The target was the chaperone modulatory protein CbpM from Gammaproteobacteria.

Target sequence: MTEHYFKLSLTDICVAVRLPEAVFVELVQHDIVRPLGAEPAQWVFDTSMLAIAQRAARLHRDLELDWAAVAIVEKLIEQREQLQSENQLLRQQLDRFLDESRNF

Starting nanobody, numbered sequentially along the chain: QVQLQESGGGLVQPGGSLRLSCAASGSDSILAVMGWYRQVPGKERELVATIFITGTTNFADSARGRFTISRGNAKNTVYLQMNNLKPEDTAVYYCWSIDQDDLSRETWGQGTQVTVSS

Predicted complex (target, then binder):
């Protein structure tokens, strides 16, 4: 289990990912990362958002995608991961059901 | 390709202290976060403490107030000072970090045994 319960401020996550605060404001405004808190000074991030922010910044910089396009890509990635997780769960449930129904 | 090496574990009496050290190699960059997890046989690894490059720290409830964490940024080193040790602190302690080139990838040390017994 590698879940991490870190309370990172905006400054902390910006230094860690090596991005300006203005970029992170864009990431939050486009729903690419979703911190707790209503205002930037109150935002609380966790370590799962580090990797997302790094990838989003690379898409923006390296592929010259605007933030709206980056947000679409990030949403599609999230949806694909969710569908893969659901597919894996359903396969496991089906395999268990088939094993339990096997008769001799 | 970050590699972590722990040292400083050992046997100590209840109420005693130990200082764990960890050095990272194989990174040209200062690591964004470093820390310590511990594992009791048969249980999952659990967080003990982490420290970010900014100096921000996070502690598990069991460690808060008894342990302190520090780092040497220039050498990518992290230290865990454990005071007032209890038998329940007995575990293998692992140095931990996130790969700066891929922040989704964790890196673990080999572990160092800490044993607290009367």
């Amino acid at each position: 289990m590698t879940e991490h319960y870190f309370k990172l401020s905006l400054t902390d996550i910006c230094v860690a990912v090596r991005l300006p605060e203005a970029v992170f404001v864009e990431l939050v405004q486009h729903d690419i990362v979703r911190p707790l808190g209503a205002e930037p000074a109150q935002w609380v991030f966790d370590t799962s958002m580090l990797a997302i922010a790094q990838r989003a910044a690379r898409l923006h910089r390296d592929l010259e995608l605007d933030w709206a396009a980056v947000a679409i890509v990030e949403k599609l990635i999230e949806q694909r991961e969710q569908l893969q997780s659901e597919n894996q769960l359903l396969r496991q449930q089906l395999d268990r059901f088939l094993d339990e129904s096997r008769n001799f | 390709q970050v590699q972590l090496q722990e040292s400083g574990g050992g046997l100590v009496q209840p109420g005693g202290s130990l200082r764990l050290s960890c050095a990272a190699s194989g990174s040209d960059s200062i690591l964004a976060v470093m820390g310590w997890y511990r594992q009791v046989p048969g249980k999952e690894r659990e967080l003990v403490a982490t420290i970010f490059i900014t100096g921000t720290t996070n502690f598990a409830d069991s460690a808060r107030g008894r342990f302190t964490i520090s780092r040497g940024n220039a050498k990518n080193t992290v230290y865990l000072q454990m005071n007032n040790l209890k038998p329940e602190d007995t575990a293998v302690y692992y140095c931990w970090s996130i790969d700066q080139d891929d922040l989704s990838r964790e890196t673990w040390g080999q572990g160092t045994q800490v044993t607290v017994s009367s």

All structures and binding outcomes here were computed, and none was measured.

The first mutant changed F to Y at position 52 and T to V at position 56, both in the binder's CDR2. F52 had rested against the target's F6 and L8, and T56 had hydrogen-bonded to its D12. The pair was expected to reduce affinity sharply, and no reliable complex emerged. Valine lacks the hydroxyl for that bond, while tyrosine may have pushed one into a greasy patch.

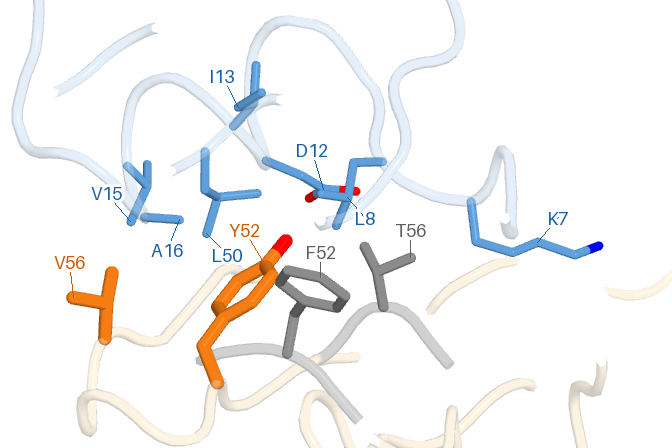
F to Y at position 52 and T to V at position 56 near the target's L8 and D12, with old side chains gray, new ones orange and target residues blue. Here and below, any dashes link polar atoms that lie close in one sampled model; the discussion ignores those that don't recur across predictions.

Again from the starting design, CDR3 received I to T at position 98 and D to S at position 101. I98 had grazed the target's L50, and the backbone of D101 had hydrogen-bonded to its R58. A large loss of affinity was expected, with no dependable binding mode. Serine could make the same backbone bond, so these contacts did not explain the loss.

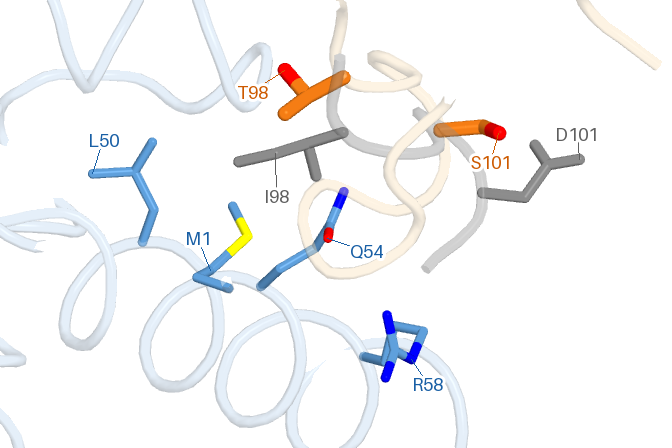
I to T at position 98 and D to S at position 101, with the target's M1, L50, Q54 and R58.

Next came S to W at position 29 in CDR1 and E to K at position 106 in CDR3. S29 had only brushed the target's R18, whereas E106 hydrogen-bonded to its H4. This mutant was expected to reduce affinity greatly and could not be placed with confidence. Swapping an acid for a base may have cost the histidine its partner, though tryptophan's bulk could also have mattered.

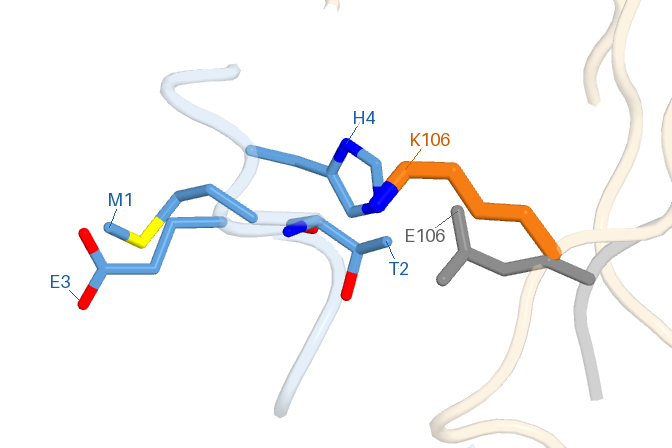
E to K at position 106, overlaid on the earlier pose beside the target's M1 to H4.

Another mutant combined I to R at position 98 with D to L at position 102. These CDR3 residues had lightly touched the target's L50 and Q54, respectively. Expected affinity fell steeply, and the binding geometry was uncertain. With so little direct contact at stake, a disturbed loop shape was one possible cause.

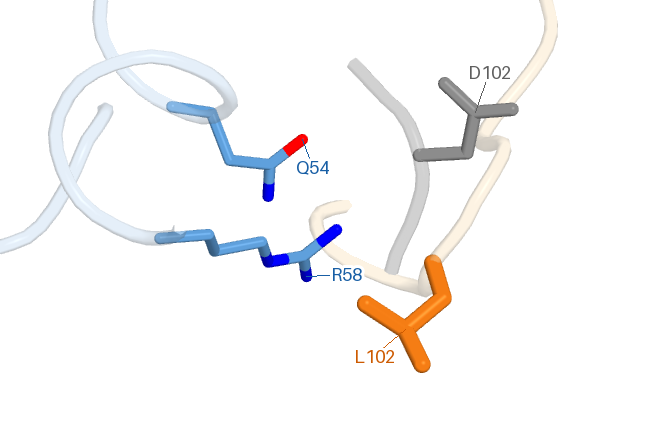
D to L at position 102, overlaid on the earlier pose near the target's Q54 and R58.

The replacements A to G at position 32 and S to G at position 104 removed two small side chains. A32 in CDR1 had leaned on the target's A16, and S104 in CDR3 had skimmed its A51. Together they were expected to reduce affinity severely. No trustworthy complex formed, perhaps because the glycines loosened both loops.

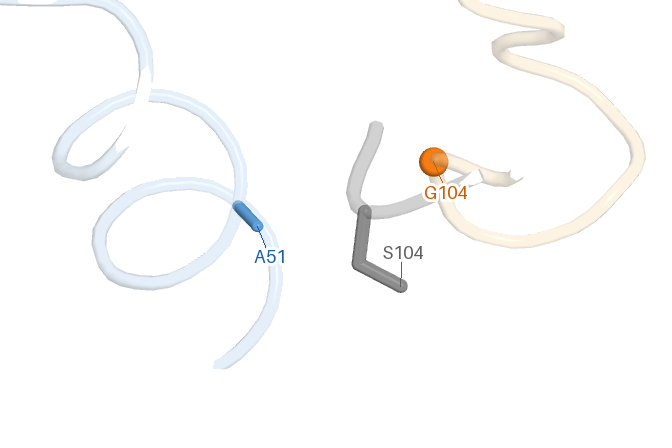
S to G at position 104, overlaid on the earlier pose beside the target's A51.

CDR2 then received F to M at position 52 and T to K at position 57. F52 had lain against the target's F6 and L8, while T57 had no lasting contact. This mutant was expected to enhance affinity, and it became the best design so far. M52 touched the target's L8 and D12, and K57 stayed clear. Elsewhere, the binder's V33 reached F6 and its Q100 bonded to the backbone of V15, although packing on A51 was lost. Flexible methionine may have let the loops settle better, but its effect was not separated from the lysine's.

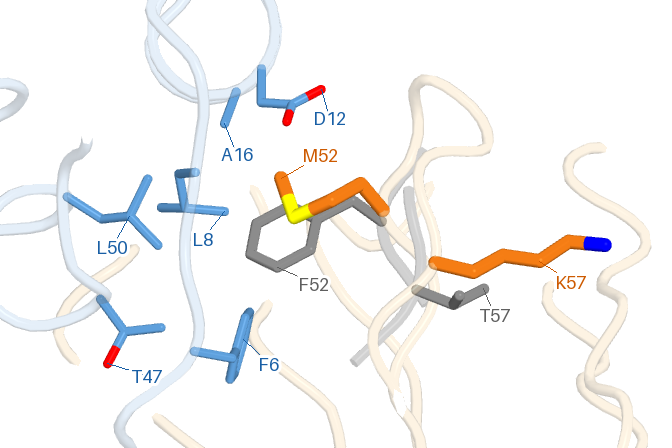
F to M at position 52 and T to K at position 57, with the target's F6, L8 and D12.

With M52 and K57 carried forward, the next replacements were T to W at position 50 in CDR2 and S to Y at position 104. T50 had sat against the target's F6, and S104 had brushed its M1 and A51. Affinity was expected to drop heavily, and no convincing pose was found. There may have been too little room for the rings.

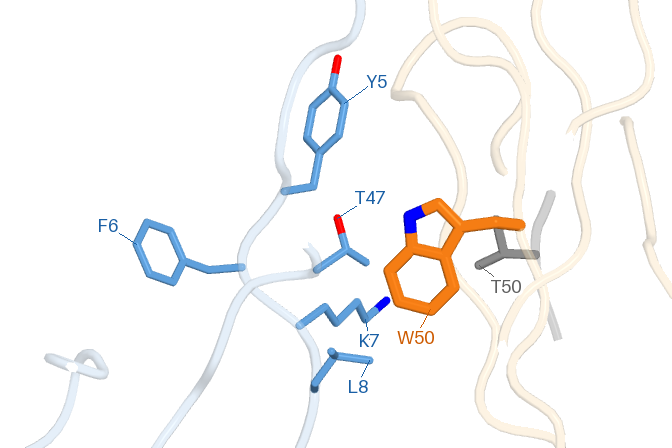
T to W at position 50, with the target's Y5 to L8.

In CDR3, L to Y at position 103 was paired with S to G at position 104. L103 had nestled among the target's V17, L50 and Q54, bonding to Q54 through its backbone, while S104 lay at the fringe. The result was a much lower expected affinity, without a reliable complex. Tyrosine probably fitted the leucine's niche poorly, though the glycine could have contributed.

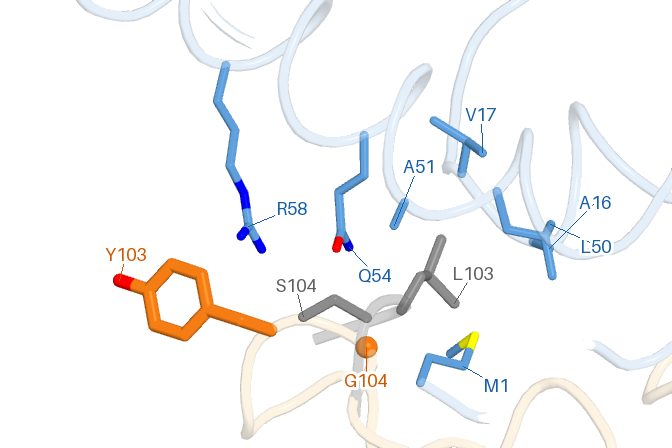
L to Y at position 103 and S to G at position 104, overlaid on the earlier pose near the target's V17, L50 and Q54.

A further mutant carried A to F at position 32 and S to A at position 104. In the best design so far, A32 only grazed the target's A16, as S104 did its M1 and A51. This pair was expected to reduce affinity substantially. F32 reached the target's L8, V15 and A16, and A104 made no stable contact. However, the binder's T50 left F6, and its Q100 lost a bond to the backbone of A16. The ring may have won its contacts by displacing its neighbors.

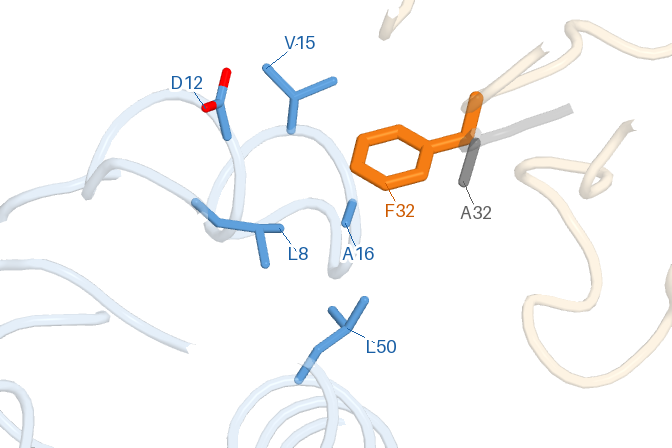
A to F at position 32, with the target's L8, V15 and A16.

Then came T to M at position 54 in CDR2 and Q to L at position 100 in CDR3. T54 had hydrogen-bonded to the target's D12 and touched its V15. Q100 had bonded to the target's R18, Q54 and the backbone of V15 and A16. A steep fall in affinity was expected, and the pose became uncertain. Neither greasy side chain could replace the polar bonds, which likely mattered.

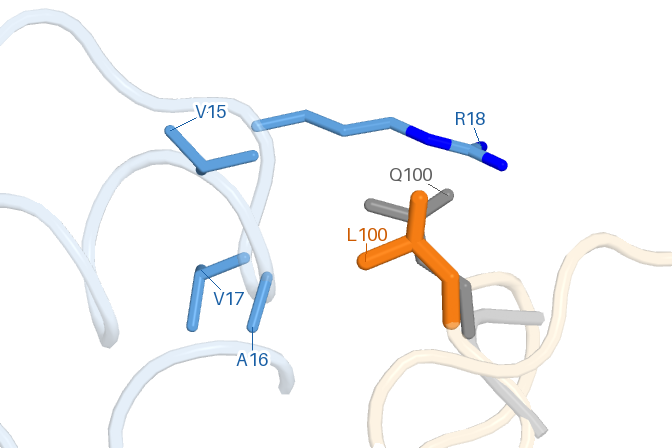
Q to L at position 100, overlaid on the earlier pose beside the target's V15 to R18.

The following mutant had A to V at position 32 and I to T at position 98. A32 had lightly met the target's A16, and I98 its M1 and L50. Expected affinity was far lower. V32 pressed on A16, but T98 had no persistent partner. The binder's L103 lost the target's V17, and its E106 lost a bond to the backbone of T2, suggesting that CDR3 had shifted.

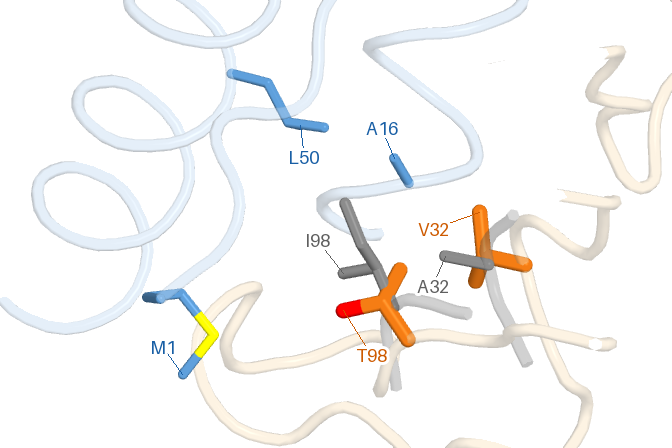
A to V at position 32 and I to T at position 98, with the target's M1, A16 and L50.

Next were V to I at position 33 in CDR1 and I to L at position 53 in CDR2. V33 had contacted the target's F6, and I53 its V15. The mutant was expected to enhance affinity and took over as the best design so far. Both new residues kept those partners. The binder's A32, M52 and T54 also gained packing on the target's A16, F6 and T11, respectively, while Q100 eased off A16. Small changes in hydrophobic shape apparently tightened the fit, though neither could be credited alone.

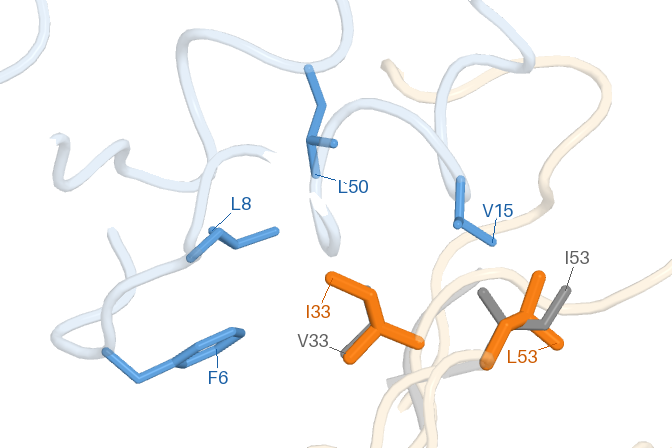
V to I at position 33 and I to L at position 53, with the target's F6, L8 and V15.

With I33 and L53 also retained, CDR3 received Q to R at position 100 and D to S at position 101. Q100 had hydrogen-bonded to the target's R18, and D101 now formed a salt bridge with it. These replacements were expected to reduce affinity greatly. R100 kept the bonds to the target's V15, A16 and Q54 but put a positive charge beside R18, and S101 merely grazed Q54. Trading attraction for repulsion was the likely cause.

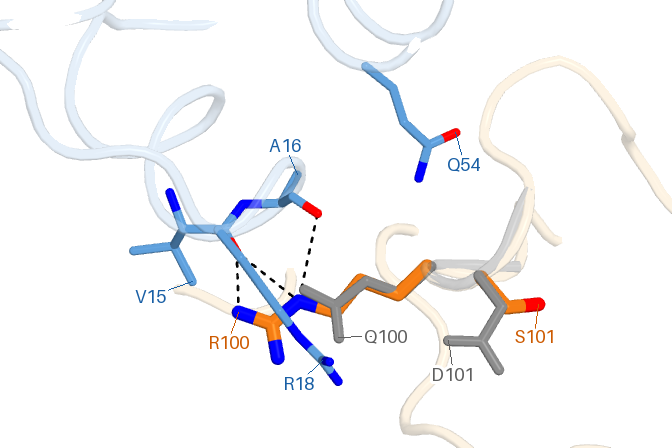
Q to R at position 100 and D to S at position 101, with the target's V15, A16, R18 and Q54.

Another mutant joined T to I at position 54 with D to Q at position 101. T54 had touched the target's T11 and V15 and bonded to its D12, while D101 engaged its R18 and R58. Expected affinity dropped sharply, and no pose could be trusted. Losing both the hydroxyl and the negative charge probably removed two anchors.

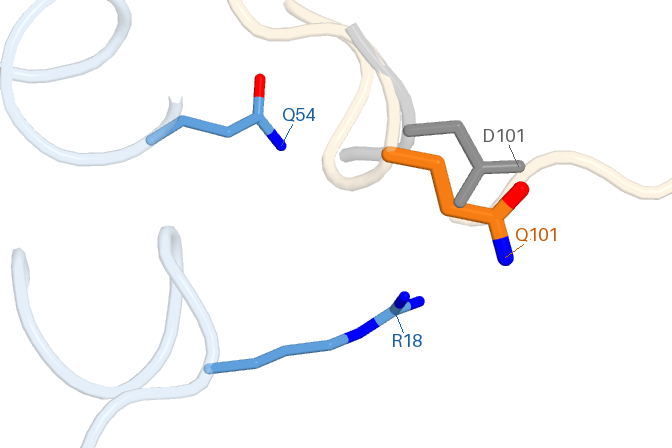
D to Q at position 101, overlaid on the earlier pose near the target's R18 and Q54.

The next pair was I to F at position 30 in CDR1 and L to I at position 103. I30 had skimmed the target's R18, and L103 had fitted against its V17, L50 and Q54. A large reduction in affinity was expected. F30 found no regular partner, and I103 kept the backbone bond to Q54 but packed only on the target's A51. Despite new contacts elsewhere, the binder's L47 and T50 both lost the target's F6. Isoleucine's branching may have unseated the loop.

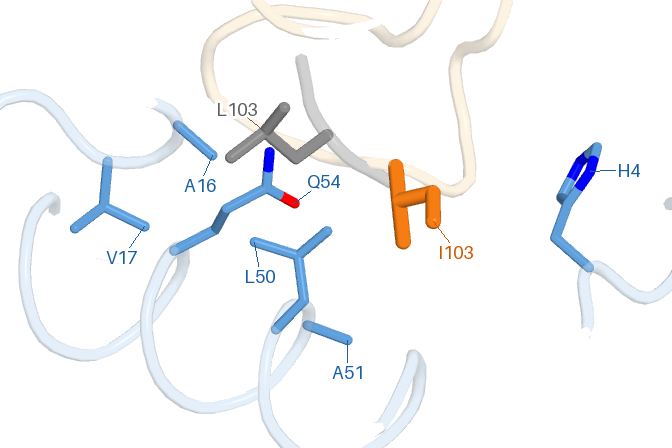
L to I at position 103, with the target's V17, L50, A51 and Q54.

I to L at position 30 was then combined with T to E at position 54. I30 had made only glancing contact with the target's R18, whereas T54 bonded to its D12. This mutant was expected to reduce affinity severely and gave no reliable complex. Glutamate presumably set one acid against another.

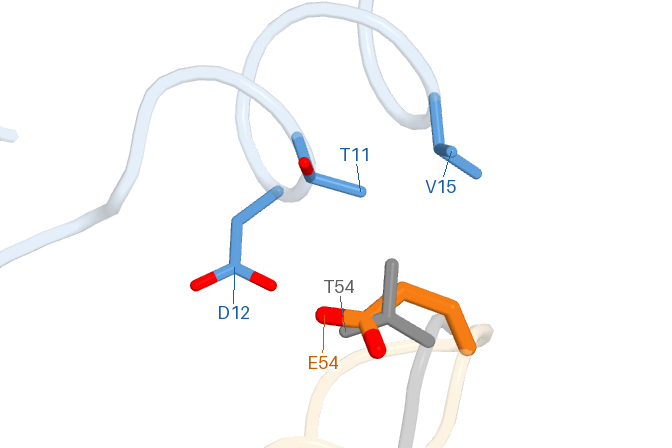
T to E at position 54, overlaid on the earlier pose beside the target's T11, D12 and V15.

The best design overall carried I33, M52, L53 and K57. It had a confidently predicted interface and was expected to enhance affinity greatly over the start.

Final sequence: QVQLQESGGGLVQPGGSLRLSCAASGSDSILAIMGWYRQVPGKERELVATIMLTGTKNFADSARGRFTISRGNAKNTVYLQMNNLKPEDTAVYYCWSIDQDDLSRETWGQGTQVTVSS

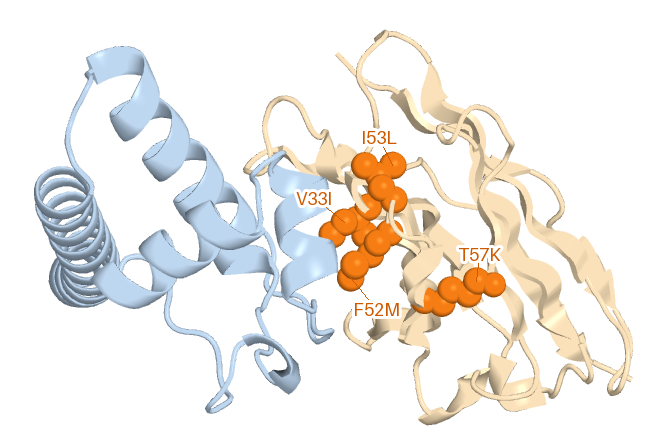
The final complex, with the target pale blue, the binder pale orange and the side chains changed from the start as orange spheres.

The predictions favored covering the target's F6, L8 and V15 with flexible or modestly sized hydrophobic side chains, here the binder's I33, M52 and L53, supported by L47, T50 and W96. The target's D12 was best met by hydroxyls at binder positions 54 and 56, and its R18 by glutamine at 100 and aspartate at 101. Leucine at 103 suited the target's V17, L50 and Q54, while the binder's Y37, W96 and E106 hydrogen-bonded to H4.

The predictions disfavored like charges beside the target's D12 or R18, greasy substitutes for hydrogen-bonding residues, new aromatic rings in the loops, and changes to the binder's lightly contacting A32, I98 and S104. Because every replacement came paired with another, these preferences remained inferences.